Substitutions in an antibody Fv modelled against a bacterial permease protein

An arginine on a helix of the target stood out at this site, because the heavy and light chains of the starting antibody Fv met around it. The target was a branched-chain amino acid transport system permease protein from Alphaproteobacteria, of which this sequence may be one domain. All structures and binding changes described here were predicted by computation, and none was observed in an experiment.

Target sequence: MVYKIDADADRQYIEEFRKMPIGAHSPGLQRVLTIMRLDRGGDQYILVCRKLFEEYVIGKMPPDRDDPIEIEDDMVFATREEAEWEMFCRRWREHTGESINRPFGDE

Starting design: VH: EVQLVQSGAEVKKPGESLKISCKGSGYTFTDFLIGWVRQMPGKGLEWMGIIDLKKSLTRYSPSFQGQVTISADKSITTAYLQWSSLKASDTAMYYCARVKLIPDRLIMELWGQGTLVTVSS VL: DIVMTQTPLSSPVTLGQPASISCRSSQSLKVFQGINFLSWLQQRPGQPPRLLIYEASNRASGVPDRFSGSGAGTDFTLKISRVEAEDVGVYYCMQYLQPPLTFGGGTKVEIK

Predicted starting complex, target first:
Amino acid sequence: MVYKIDADADRQYIEEFRKMPIGAHSPGLQRVLTIMRLDRGGDQYILVCRKLFEEYVIGKMPPDRDDPIEIEDDMVFATREEAEWEMFCRRWREHTGESINRPFGDE
Amino acid sequence: EVQLVQSGAEVKKPGESLKISCKGSGYTFTDFLIGWVRQMPGKGLEWMGIIDLKKSLTRYSPSFQGQVTISADKSITTAYLQWSSLKASDTAMYYCARVKLIPDRLIMELWGQGTLVTVSS
Amino acid sequence: DIVMTQTPLSSPVTLGQPASISCRSSQSLKVFQGINFLSWLQQRPGQPPRLLIYEASNRASGVPDRFSGSGAGTDFTLKISRVEAEDVGVYYCMQYLQPPLTFGGGTKVEIK
Repeated sequence: MVYKIDADADRQYIEEFRKMPIGAHSPGLQRVLTIMRLDRGGDQYILVCRKLFEEYVIGKMPPDRDDPIEIEDDMVFATREEAEWEMFCRRWREHTGESINRPFGDE
Repeated sequence: EVQLVQSGAEVKKPGESLKISCKGSGYTFTDFLIGWVRQMPGKGLEWMGIIDLKKSLTRYSPSFQGQVTISADKSITTAYLQWSSLKASDTAMYYCARVKLIPDRLIMELWGQGTLVTVSS
Repeated sequence: DIVMTQTPLSSPVTLGQPASISCRSSQSLKVFQGINFLSWLQQRPGQPPRLLIYEASNRASGVPDRFSGSGAGTDFTLKISRVEAEDVGVYYCMQYLQPPLTFGGGTKVEIK
């Protein structure tokens, strides 16, 4: 049986990821991220550098790698961590049906 | 045939200027970035900086900011590394590398043969 | 800066035997997509560096399958399953997650 992300049982991992999107993650968060990374034969979120190391936007990697990447240039992130948080929130919504209403930050 | 060919070895004195070159051929030059790497005699590798030709963007390692100039001439598919005033401590091998950005990952897949710069009195 | 630490400094091996090189980063190189922003380079004596492995485990074009990369996060390993004479040289790991791009100090592989 493939593990399914549960908005109630896995809720604690939202804040863990928010505090450290890139870092040493607990086994529970690692499991959540592994499920979020699975190829479902559809959209895969990627980061695209608009300015190397200074400006990031989110794109959708098409199923055929020869097709153009679909860029969402209305949201520009100053750091990779901010963009990682947005991608996590999108995957959480996709897997649980629940939106996360917390912006990236230390609070 | 895809390659990077660097200019020949240089013997210079402290205080002299120098501009070394890295010519790309066999590919669309502006589709990639060019990185510069220093290797001091008997030492490891040090990233100096990188130039993105499409966006006209250059990024330097802090250790090299203000010490060198990275530039390019797209019309002759050539990148440059330039010093206005050489020091003896600039004696090293200098490599250029072609860098593929996919789309946020840097892959230094092709390297030039190196240019030995010797700076001595 | 992300510090890259390689061990051992020197790895003398008998021809046909395996070699294993470790690289540790001062912070995680693994991003949301699961990609590790780490490359391995080979520098044969008197030659420029050559890309062996990118994204921790992907062999670059033309690299023999006796070279393999593994690891994630902060701990990475390059393995040569059966060392050949042409594998003599210095091996470097490099992180490309954030500037400045940084290299490990190198590991010399040599035949004993």

Numbering runs sequentially along each chain and follows no antibody scheme. Binder residues are marked heavy or light, and all others belong to the target. The arginine, Arg80, formed a salt bridge with heavy Asp104 and lay against light Val31 and light Phe37. Light Phe32 sat among the target's helices, while residues from both antibody chains gathered around a target loop bearing Leu52 and Phe53. The starting design served as the first lead, and each mutant was made from the current lead and compared with it.

1. Light Ser28→Asn, in CDR-L1, gave a large predicted loss. The serine had rested against Gly23 in a target loop, whereas the mutant could not be placed on the target with confidence. Glycine lets a partner come very near the backbone, so the longer amide may have fitted poorly where a small hydroxyl had sat. Without a reliable structure, that remained an inference.

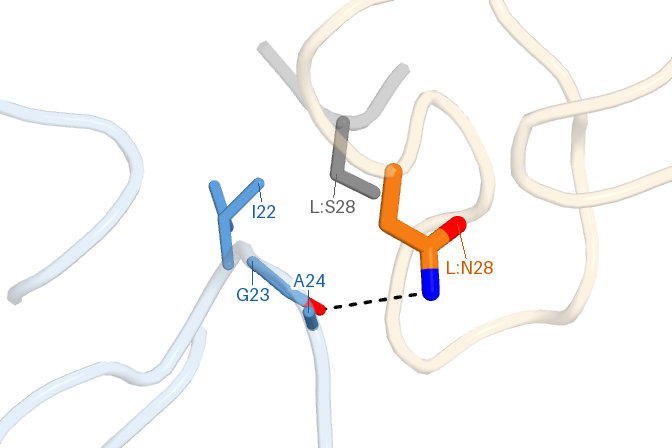
Light Ser28→Asn, with the old side chain in gray, the new one in orange, and target Ile22, Gly23 and Ala24 in blue. Only one of the repeated predictions is pictured each time, with dashes for its possible hydrogen bonds; the description keeps to bonds found in a majority of the models.

2. Heavy Leu106→Gly, in CDR-H3, was far inferior by the score. The leucine had covered Leu52 and Phe53, and no dependable complex emerged without it. Glycine offers no side chain to bury against such nonpolar residues and also makes a loop more flexible. Either effect could have contributed.

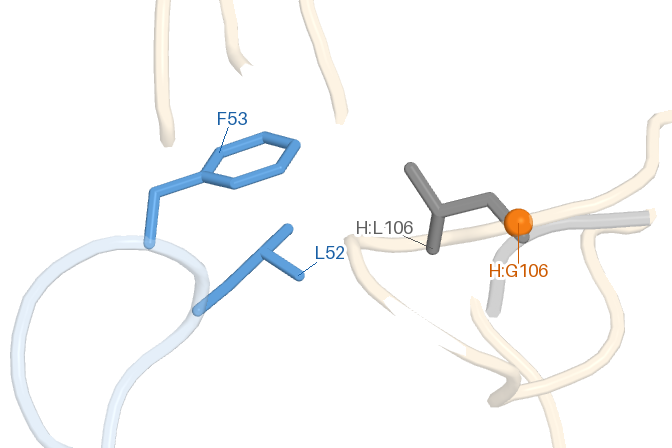
Heavy Leu106→Gly, overlaid on the earlier pose beside target Leu52 and Phe53.

3. With heavy Asp104→Phe, also in CDR-H3, the Fv was expected to be a much weaker binder. The aspartate had lain against Leu47 and Arg80, pairing its negative charge with the arginine's positive one. The mutant's position on the target was uncertain. Phenylalanine cannot form a salt bridge, and any nonpolar contact it might have offered Leu47 was apparently no replacement.

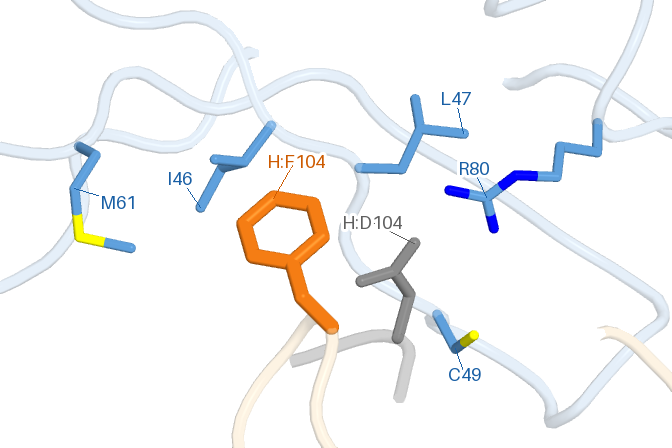
Heavy Asp104→Phe, overlaid on the earlier pose among target Ile46, Leu47, Cys49, Met61 and Arg80.

4. Heavy Asp104→Val brought a large predicted loss, again with no trustworthy arrangement of the complex. Valine is much nearer to aspartate in size than phenylalanine is, so bulk alone was an unlikely explanation for the two results. Both substitutions removed the carboxylate, which pointed to the charge pairing with Arg80.

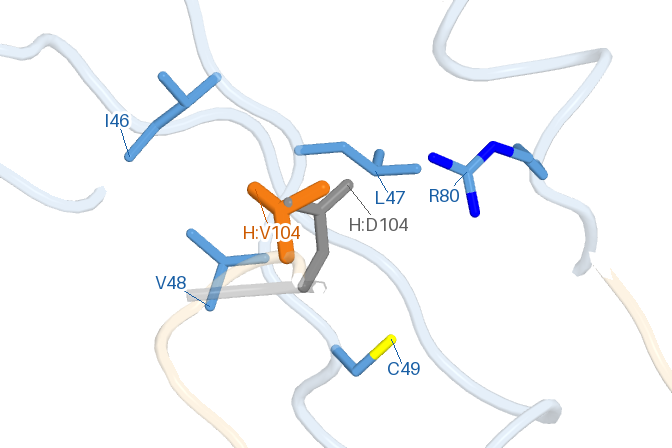
Heavy Asp104→Val near target Ile46, Leu47, Val48, Cys49 and Arg80.

5. Light Val31→Asp, in CDR-L1, was by the score far inferior to the current lead. The valine had leaned on Arg80 while its backbone hydrogen-bonded to Arg37. An acid might seem a natural partner for these arginines, but the mutant found no convincing placement. Arginine also presents a hydrocarbon stem and a flat face, and a nonpolar side chain may have suited that surface better than a charge did.

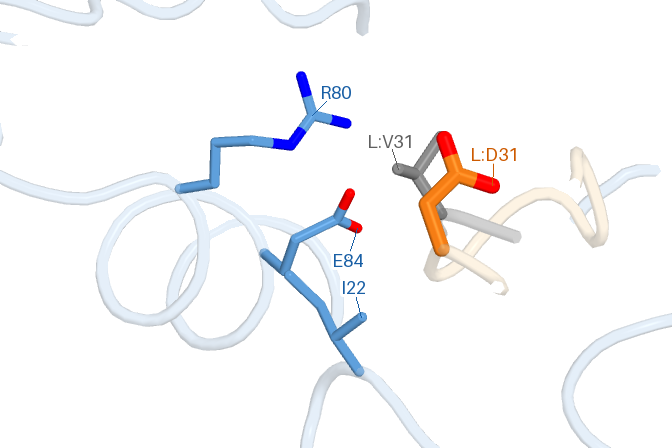
Light Val31→Asp with target Ile22, Arg80 and Glu84.

6. Heavy Leu106→Asn was expected to make a much weaker binder, and its mode of binding was unresolved. Asparagine restored much of the volume that glycine had lacked, but its amide prefers water or hydrogen-bond partners to Leu52 and Phe53. Together, the two mutants suggested that this position needed a nonpolar surface as well as some size.

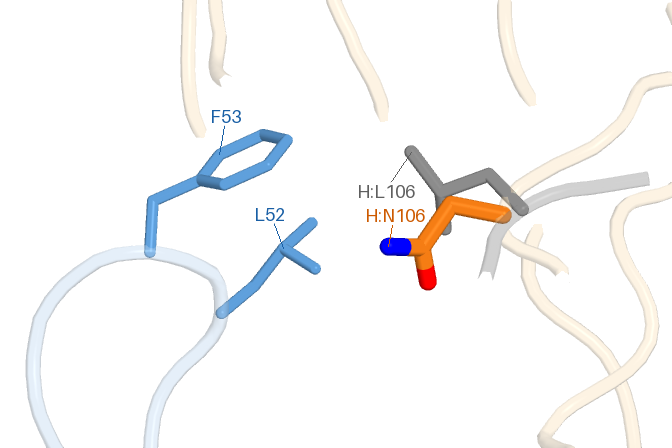
Heavy Leu106→Asn, superimposed on the earlier pose next to target Leu52 and Phe53.

7. Heavy Leu57→His, in CDR-H2, gave a predicted gain and became the current lead. The leucine had touched only Lys51. Histidine kept that contact, reached Leu52 and made a hydrogen bond to Glu54. A flat ring with polar nitrogens can pack and hydrogen-bond at once, which plausibly suited this mixture of charged and nonpolar residues.

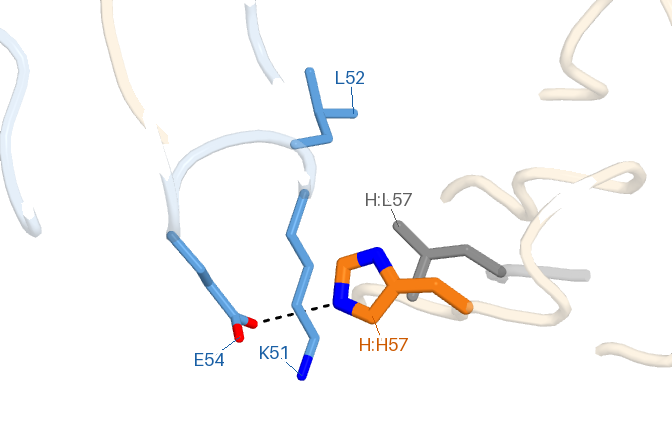
Heavy Leu57→His beside target Lys51, Leu52 and Glu54.

8. Heavy Pro103→Phe, in CDR-H3, was far inferior by the score. The proline had sat against Val48, with its backbone hydrogen-bonded to that of Cys49 in a target strand. The mutant was modelled in a different pose, where the phenylalanine met Met75, Val76 and Phe77. The contacts did not explain why the pose changed, and they said little about how much room the original site offered.

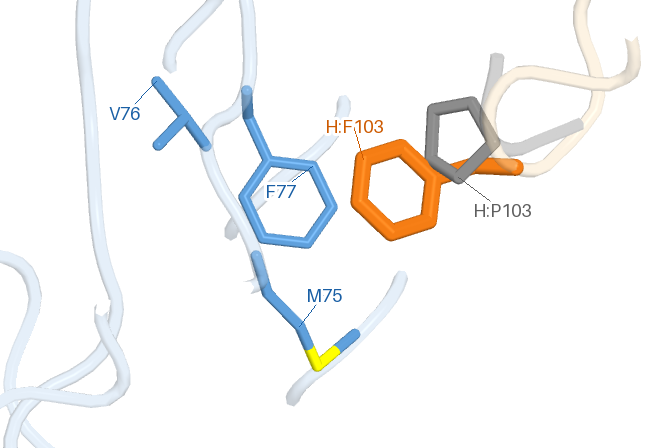
Heavy Pro103→Phe, shown as an overlay with target Met75, Val76 and Phe77.

9. Heavy Ile50→Thr, in CDR-H2, produced a large predicted loss. The isoleucine had pressed against Leu52, and the mutant yielded no reliable complex. Threonine keeps the branched shape but is shorter and more polar, so it probably covered the target leucine less well.

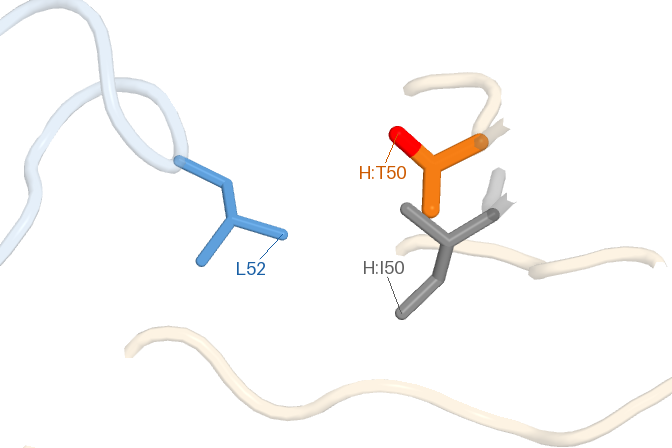
Heavy Ile50→Thr next to target Leu52.

10. Light Phe32→Trp, in CDR-L1, was expected to be a much weaker binder. The phenylalanine had occupied a pocket lined by Phe17, Leu33, Met36, Glu84, Met87, Phe88 and Arg91. Tryptophan retained the hydrogen bonds from its backbone to Arg37 and Glu84, and all the packing except that against Glu84. So small a change in contacts hardly accounted for the outcome, although the larger ring may have strained an already snug fit.

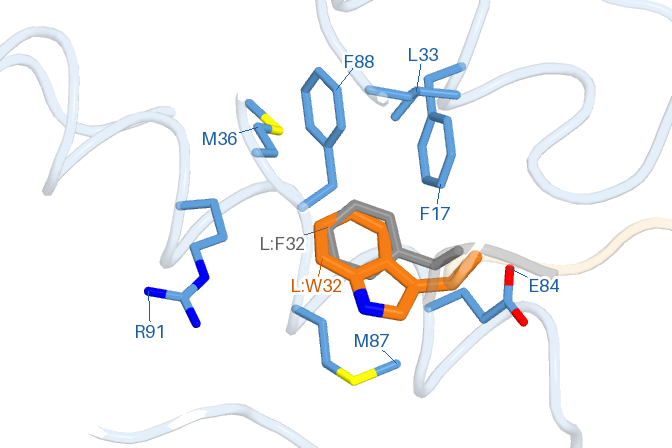
Light Phe32→Trp among target Phe17, Leu33, Met36, Glu84, Met87, Phe88 and Arg91.

11. For light Val31→Ser, the predicted loss was large, and the binding geometry could not be settled. In principle serine could still have offered its backbone to Arg37, but it had less hydrocarbon to lay against Arg80. Since a neutral polar residue fared badly here just as an acidic one had, loss of the valine's packing was the simplest shared explanation.

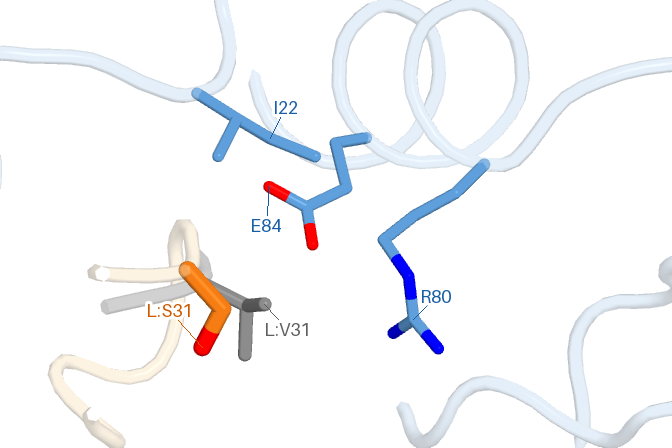
Light Val31→Ser near target Ile22, Arg80 and Glu84.

12. Light Gln33→Trp, in CDR-L1, came out far inferior by the score. In the current lead, the glutamine had hydrogen-bonded to the backbone of Tyr45. Tryptophan exchanged that bond for contact with Leu47, Glu84 and Met87, and light Val31 lost its hold on Arg80. The added packing seemed not to repay the interactions it displaced.

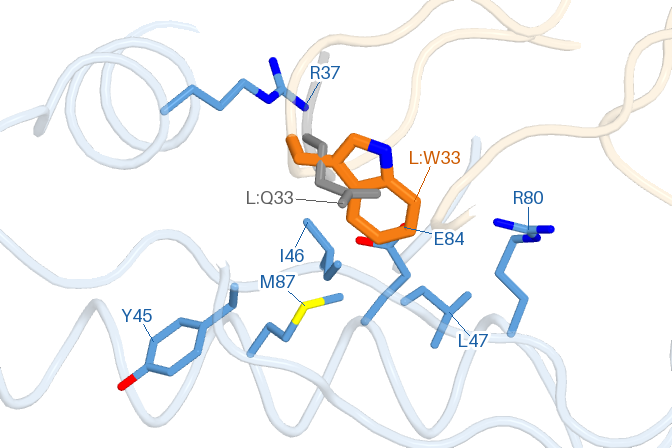
Light Gln33→Trp with target Arg37, Tyr45, Leu47, Arg80, Glu84 and Met87.

13. Heavy Met108→Phe, in CDR-H3, was superior by the score and joined heavy His57 in the current lead. Neither side chain touched the target consistently, and the changes appeared elsewhere. Heavy Leu33 and heavy Leu101 came against Leu52, and heavy Arg59 hydrogen-bonded to its backbone. Meanwhile, heavy His57 lost its bond to Glu54 and light Leu101 left Phe53. The phenylalanine may have acted indirectly, by adjusting how the antibody's loops were supported.

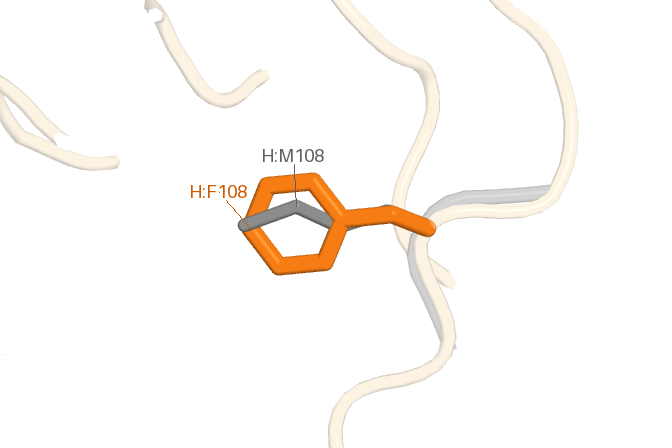
Heavy Met108→Phe, with no target residue near enough to be drawn.

14. Light Gly34→Trp, in CDR-L1, led to a large predicted loss. The glycine had only grazed Arg37, whereas tryptophan lay against Thr34 and Arg37. Heavy His57 engaged Leu52 and Glu54, and light Leu97 met Arg80, but the contacts of heavy Leu33, heavy Arg59 and heavy Leu101 with Leu52 disappeared. A bulky residue in place of glycine may have distorted the loop or shifted the Fv on the target.

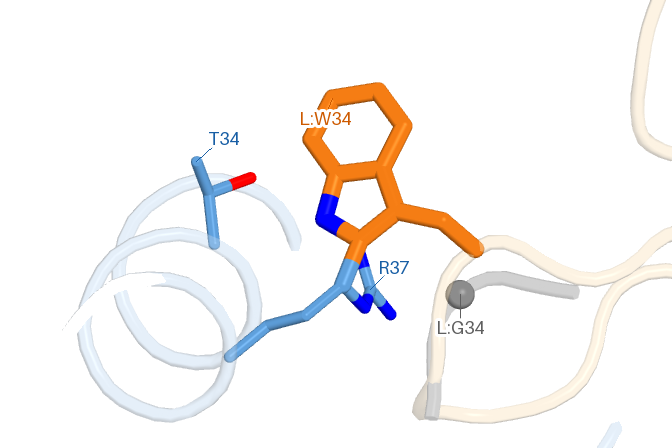
Light Gly34→Trp beside target Thr34 and Arg37.

15. With heavy Pro103→Tyr, the Fv was expected to be a stronger binder, and the substitution was carried into the current lead. Tyrosine preserved the Val48 contact and the backbone bond with Cys49 while extending to Ile46, Met61 and Ile69. Elsewhere, light Leu97 met Arg80, light Leu101 returned to Phe53, and heavy Arg59 released the Leu52 backbone. Covering more of the nonpolar patch probably helped. Yet phenylalanine had fared poorly here in mutant 8, so a ring alone was no guarantee. The difference could have come from the hydroxyl or from heavy Phe108, which the earlier mutant lacked, and no mutant separated these possibilities.

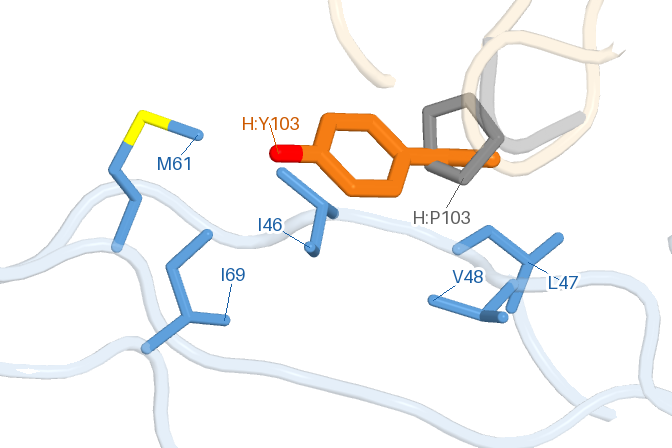
Heavy Pro103→Tyr among target Ile46, Leu47, Val48, Met61 and Ile69.

16. Light Ser28→Arg was inferior by the score to the current lead. Where serine had simply touched Gly23, arginine also hydrogen-bonded to its backbone and reached Ala24. These added contacts did not explain the result. Taken with the asparagine mutant, it suggested that a small side chain suited this close approach better than a longer polar one.

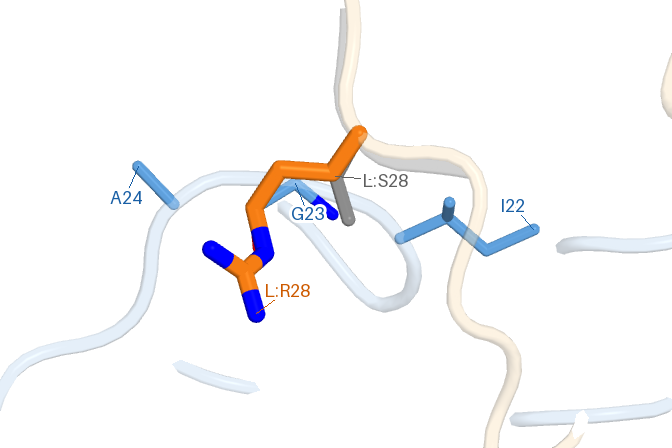
Light Ser28→Arg near target Ile22, Gly23 and Ala24.

The best design overall was mutant 15, which carried heavy Leu57→His, heavy Met108→Phe and heavy Pro103→Tyr with an unchanged light chain. It was far superior to the starting design by the score, and its interface was predicted with confidence. In the final model, heavy His57 again showed its hydrogen bond to Glu54, and heavy Lys55 lay against Arg50 and bonded to its backbone.

Final design: VH: EVQLVQSGAEVKKPGESLKISCKGSGYTFTDFLIGWVRQMPGKGLEWMGIIDLKKSHTRYSPSFQGQVTISADKSITTAYLQWSSLKASDTAMYYCARVKLIYDRLIFELWGQGTLVTVSS VL: DIVMTQTPLSSPVTLGQPASISCRSSQSLKVFQGINFLSWLQQRPGQPPRLLIYEASNRASGVPDRFSGSGAGTDFTLKISRVEAEDVGVYYCMQYLQPPLTFGGGTKVEIK

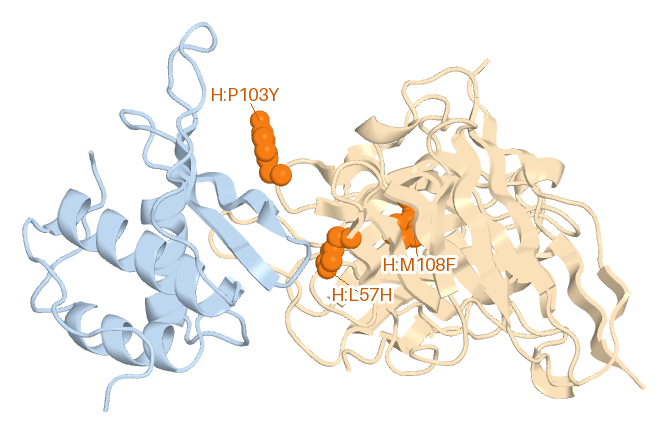
The whole final complex, with the target in pale blue, the binder in pale orange, and side chains that differ from the start as orange spheres.

On the helical part of this target, the predictions favored phenylalanine at light 32 for the largely nonpolar pocket, with the CDR-L1 backbone bonded to Arg37 and Glu84. Around Arg80, they favored an acidic side chain at heavy 104 and a compact nonpolar one at light 31. The Leu52 and Phe53 loop was best served by hydrophobic residues at heavy 50 and heavy 106, bordered by histidine at heavy 57 and a salt bridge from heavy Arg59 to Glu54. Along the strands, the preferred arrangement was tyrosine at heavy 103, paired through its backbone with Cys49, in a loop that also carried phenylalanine at heavy 108.

The predictions argued against removing the charge that faced Arg80, and against making light 31, heavy 50 or heavy 106 smaller or more polar. They also disfavored larger side chains at light 28, 32, 33 and 34, even where the extra bulk touched more of the target.